# Fitting an antibody around a thioredoxin tryptophan

A tryptophan sits in a surface loop of the thioredoxin family protein from Mycoplasma sp. Ms02, just ahead of a pair of cysteines. It belongs to the site addressed here by an antibody Fv. All structures are computer models, and effects on binding are predicted from their interfaces rather than measured.

Target sequence: MIKEANEINVDVELSTGRKVLVFYANWCGNCNMYKPVLEEYSAKSGVDVIRANIDTEKELVKQFEVQSIPATFIFENGRRVKNFLGYKPLSELETLNPVEACDICNLAIECYCKQC

Starting Fv: VH: QVQLTESGPGLVAPSQSLSITCTVSGFSLTDDDVHWVRQPPGKGLEWLVVILYIGMKVYNSALKSRLSISKDNSKSQVFLKMNSLQTDDTAMYYCAREMDMDYWGQGTTLTVSS VL: DIELTQSPATLSVTPGDSVSLSCRASQSIEEVLHWYQQKSHESPRLLIKYASELESGIPSRFSGSGSGTDFTLSINSVETEDFGMYFCQQGFNAPLTFGGGTKLEIK

The prefixes H: and L: mark the antibody's heavy and light chains, and unprefixed residues belong to the target. Numbering is sequential along each chain. Each trial modifies the incumbent, the best design so far, and is compared with it.

At the start, the tryptophan, W27, lies against H:L52, H:V58 and H:M99 and forms backbone hydrogen bonds with L:F92 and L:A94. On a nearby helix, K58 forms salt bridges with H:D32 and H:E98, and K62 forms one with H:D31. CDR-H2 reaches the loop running from V66 to I69.

## The helix and its neighbouring loops

Trial 1 combines H:D31→Y with H:I54→H, and predicted affinity decreases sharply. Originally, the aspartate pairs with K62 and hydrogen-bonds to K58 through its backbone, while the isoleucine rests on Q67. The variant has no reliable modelled position on the target. Losing the negative charge is a plausible cause, but the two substitutions cannot be separated.

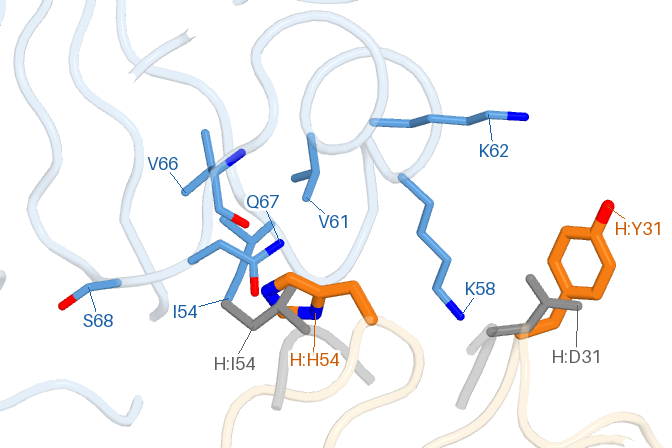
H:D31→Y and H:I54→H near K58, K62 and Q67, with old side chains in gray, new ones in orange and target residues in blue. Here and below, any dashes link polar atoms that lie close in one sampled model; the text counts only contacts that most of the models share.

In trial 2, H:T30→P, H:D32→I, H:L52→G and L:A94→Y bring a large predicted loss. H:T30 only grazes K62 in the incumbent, but H:D32 pairs with K58, and H:L52 and L:A94 both hold W27. Again no dependable arrangement emerges. Removing a charge and a packing side chain could each do harm, as could the added proline or bulky tyrosine.

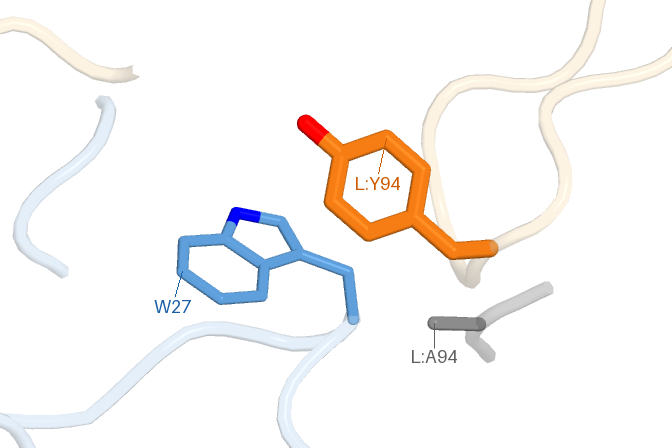
L:A94→Y beside W27.

Trial 3 introduces H:I54→F, L:I29→V, L:G91→W and L:F92→L, which together are predicted to improve binding. Where isoleucine meets only Q67, H:F54 also reaches I54, V61 and V66, a nonpolar patch suited to an aromatic ring. In CDR-L3, L:W91 lies against W27, which glycine hardly reaches. L:L92 keeps the backbone bond to W27, and L:29 has no consistent contact before or after. The backbone of H:T30 also gains a hydrogen bond to K62. Broader packing probably explains the gain, and all four substitutions enter the incumbent.

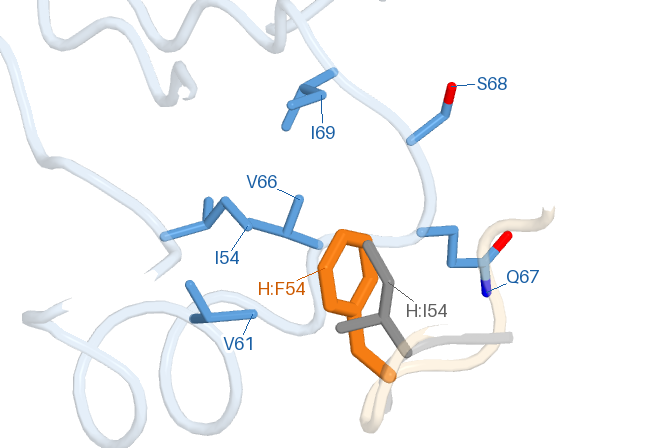
H:I54→F among I54, V61, V66 and Q67.

With H:F54→W in trial 4, the complex is predicted to be strongly destabilized. Phenylalanine fits among I54, V61, V66 and Q67, whereas the tryptophan variant cannot be placed with confidence. The patch may have room for one ring but not a fused pair.

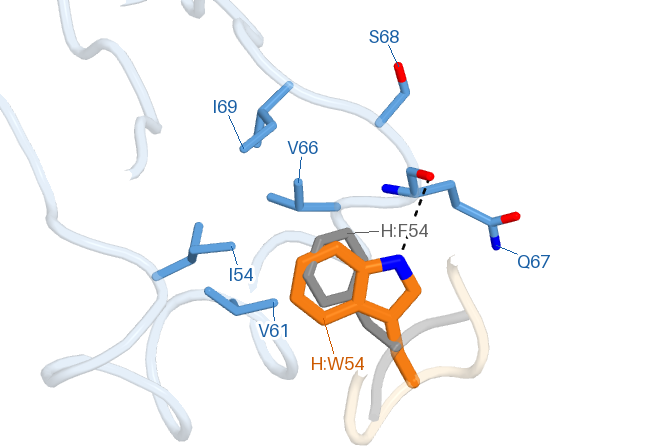
H:F54→W beside I54, V61, V66 and Q67.

Trial 5 pairs H:M56→Q with L:A94→P and gives a large predicted loss. The methionine lies across S68 and I69. Glutamine still meets S68 but exchanges packing on I69 for a hydrogen bond to its backbone, and H:F54 loses V66. Proline touches W27 but, lacking an amide hydrogen, cannot donate a backbone bond as alanine can. The new polar contact apparently fails to repay these losses.

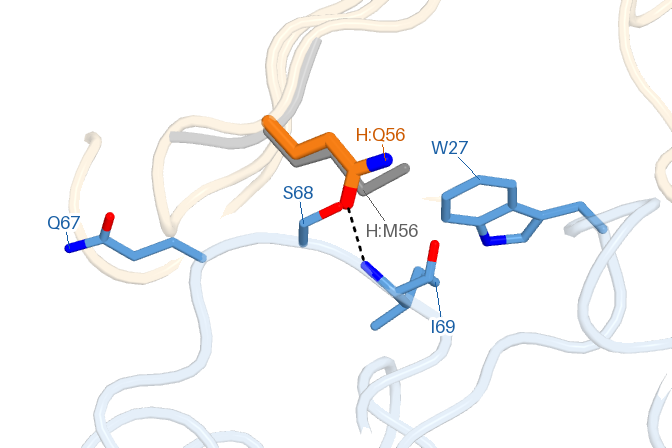
H:M56→Q near Q67, S68, I69 and W27.

Trial 6, H:Y53→Q, is predicted to impair binding severely. This CDR-H2 tyrosine hydrogen-bonds to the backbone of I54 and packs against K58 and V61. Glutamine retains only V61. Although H:D33 gains a salt bridge to K58, H:D32 loses its own, and the backbone bonds from H:T30 and H:D31 disappear. The ring therefore seems to help align CDR-H1 with the helix.

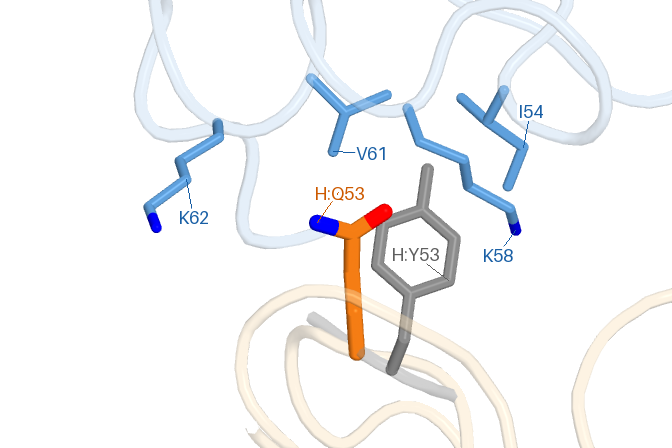
H:Y53→Q beside I54, K58, V61 and K62.

## Around the tryptophan

Predicted affinity increases in trial 7, with H:V58→E and H:M99→A. Like valine, the CDR-H2 glutamate packs against W27, presumably using its methylene groups while leaving its charge exposed to water. In CDR-H3, the methionine by now only brushes W27 and D55, and alanine makes no lasting contact. These contacts do not explain the gain or assign it to either substitution. Both are carried forward.

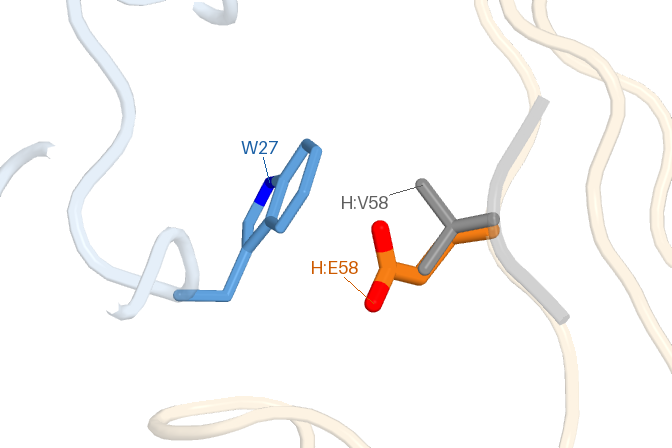
H:V58→E beside W27.

Trial 8 makes the reversal L:W91→G, and predicted affinity decreases steeply. Ring packing on W27 gives way to a backbone hydrogen bond. L:L92 now rests on N26, and H:E98 comes close to the similarly charged D55. This single substitution isolates the value of L:W91, whose broad face probably shields W27 in a way that a backbone bond cannot replace.

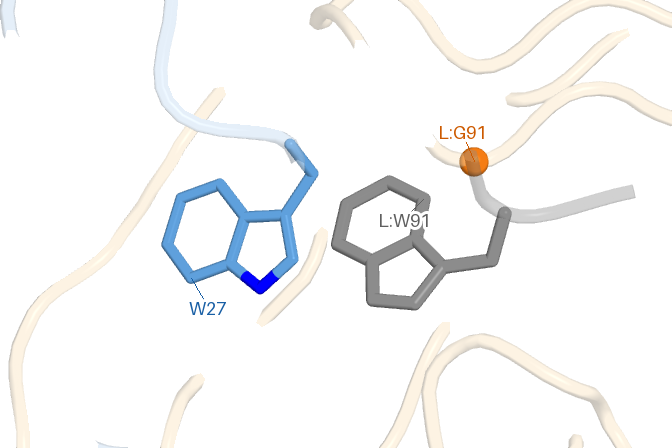
L:W91→G beside W27.

L:N93→H, in trial 9, leaves predicted affinity essentially unchanged. Both side chains merely skim N26, W27 and N32, suggesting that this edge of CDR-L3 has little reason to prefer either. The incumbent keeps asparagine.

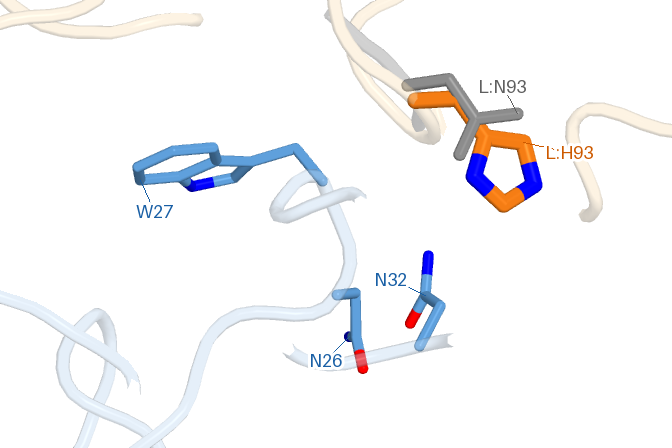
L:N93→H near N26, W27 and N32.

Trial 10 tests L:L92→Y, with no appreciable predicted effect. Leucine makes only glancing contact with N26 and W27 in this incumbent, and tyrosine does the same. The ring seems to find no additional surface to cover, and leucine stays.

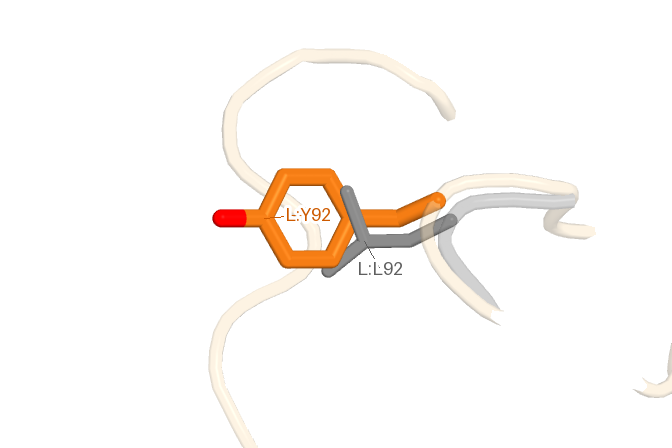
L:L92→Y, with no target residue near enough to be drawn.

In trial 11, L:L92→M is predicted to stabilize the complex. Contact with N26 and W27 remains marginal. A flexible, unbranched side chain may settle more easily here than leucine or tyrosine, although the contacts reveal no reason for the gain. Methionine joins the incumbent.

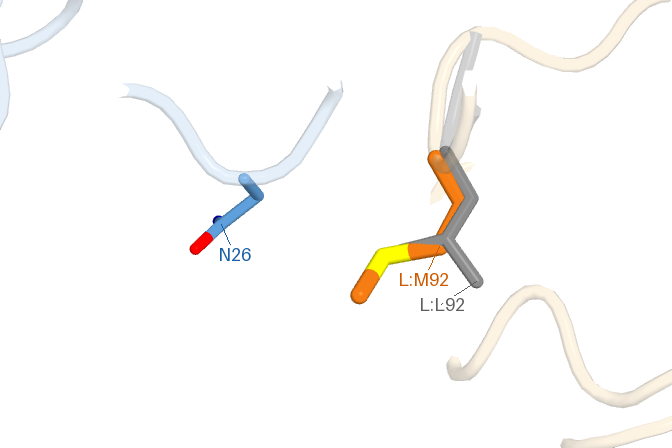
L:L92→M near N26.

## The heavy-chain loops and the CDR-L3 rim

Trial 12 combines H:M56→T and H:E58→M, for a large predicted loss. Threonine hydrogen-bonds to the backbone of Q67 but gives up the packing on S68 and I69, while H:M58 meets W27 as glutamate does. H:F54 again loses V66. The resemblance to trial 5 suggests that H:M56 supports this whole region, though neither trial changes it alone.

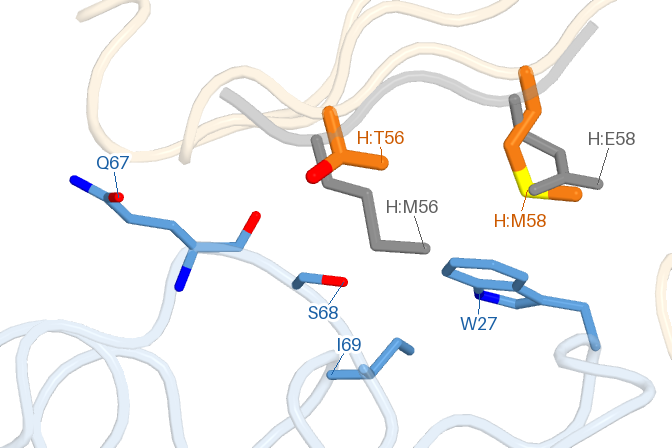
H:M56→T and H:E58→M near Q67, S68, I69 and W27.

Predicted affinity decreases with H:D31→E in trial 13. The backbone bond to K58 survives, but the salt bridge to K62 is lost, along with the bond from H:T30 to that lysine. Since the charge is unchanged, the extra methylene probably puts the carboxylate in the wrong place.

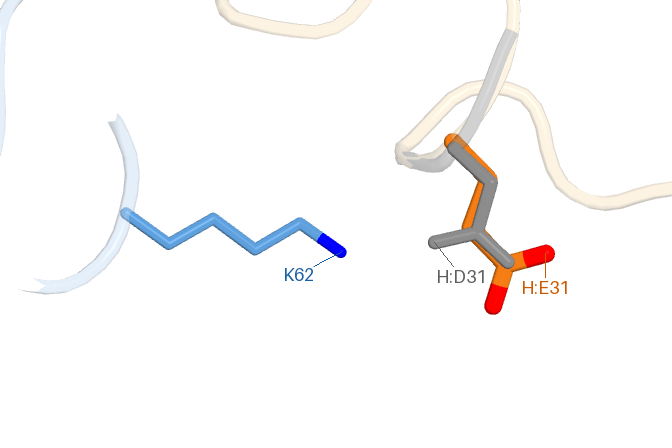
H:D31→E near K62.

Trial 14, H:D33→N with L:A94→L, is predicted to impair binding. Asparagine only grazes D55 and removes a close approach between negative charges, which ought to help. Leucine, however, replaces the backbone bond to W27 with packing. Losing that bond may outweigh the relief, but neither effect is isolated.

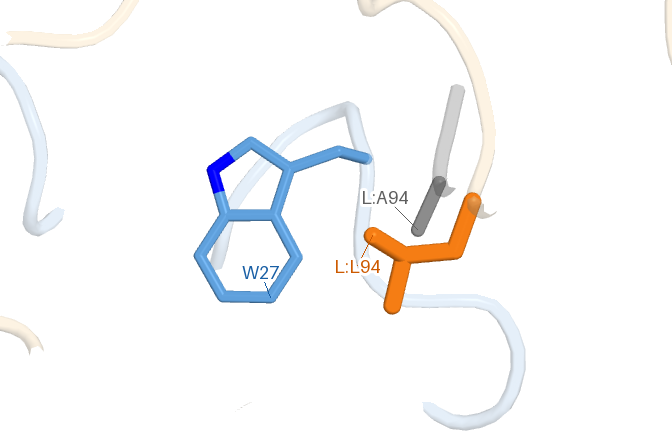
L:A94→L beside W27.

In trial 15, H:T30→V is predicted to destabilize the complex greatly. The backbone bond to K62 dwindles to a faint contact. Valine has the same backbone and nearly the same shape as threonine, so the effect is probably indirect: the hydroxyl may help hold CDR-H1 in position.

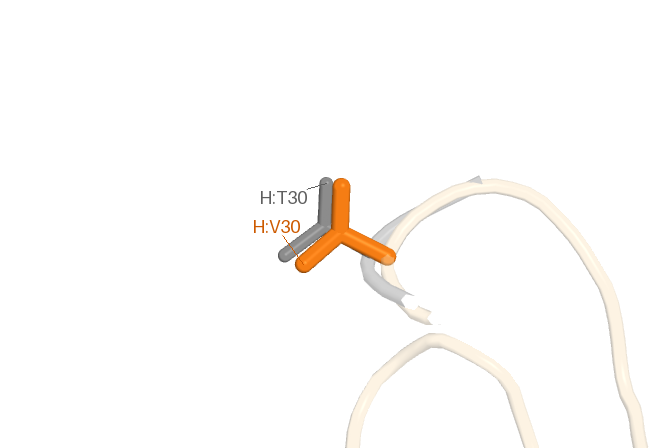
H:T30→V, shown without target residues because none lies close enough.

Trial 16 joins H:D32→G to L:M92→L and yields a predicted loss. Glycine scarcely reaches K58, so the salt bridge disappears, while leucine recovers a backbone bond to W27. Trial 11 already favors methionine over leucine, so the loss cannot be attributed to the salt bridge alone.

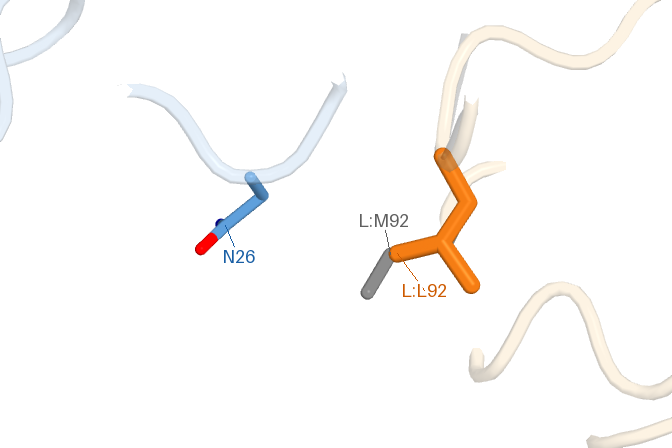
L:M92→L near N26.

## What the site favors

The best design is the incumbent from trial 11, with a confidently modelled interface and a large predicted gain over the start. It carries H:I54→F, H:V58→E, H:M99→A, L:I29→V, L:G91→W and L:F92→M.

Final Fv: VH: QVQLTESGPGLVAPSQSLSITCTVSGFSLTDDDVHWVRQPPGKGLEWLVVILYFGMKEYNSALKSRLSISKDNSKSQVFLKMNSLQTDDTAMYYCAREADMDYWGQGTTLTVSS VL: DIELTQSPATLSVTPGDSVSLSCRASQSVEEVLHWYQQKSHESPRLLIKYASELESGIPSRFSGSGSGTDFTLSINSVETEDFGMYFCQQWMNAPLTFGGGTKLEIK

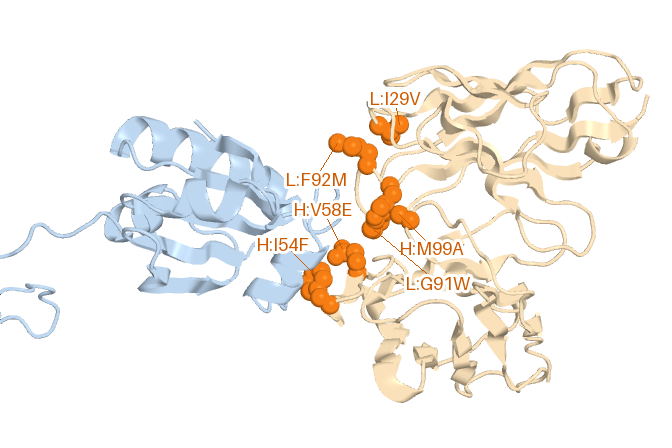
The whole final complex, with the target in pale blue, the antibody in pale orange and side chains that differ from the start as orange spheres.

The predictions favor enclosing W27 with a large aromatic side chain at L:91, alongside H:L52 and H:E58. A small alanine at L:94 preserves the backbone bond that proline and leucine both lose. At the rim, methionine is preferred at L:92, and L:93 accepts asparagine or histidine.

The surface around I54, V61 and V66 suits tyrosine at H:53 and phenylalanine at H:54, with the long, nonpolar H:M56 probably best kept across S68 and I69. The lysines K58 and K62 favor precisely placed partners: threonine at H:30, aspartate at H:31, and the carboxylates of H:D32 and H:E98.

The changes to avoid, according to these predictions, are enlarging H:F54 to tryptophan, lengthening H:D31, removing the hydroxyl of H:T30, and giving up the rings of H:Y53 or L:W91. Designs that trade established packing for a new hydrogen bond repeatedly show a predicted loss.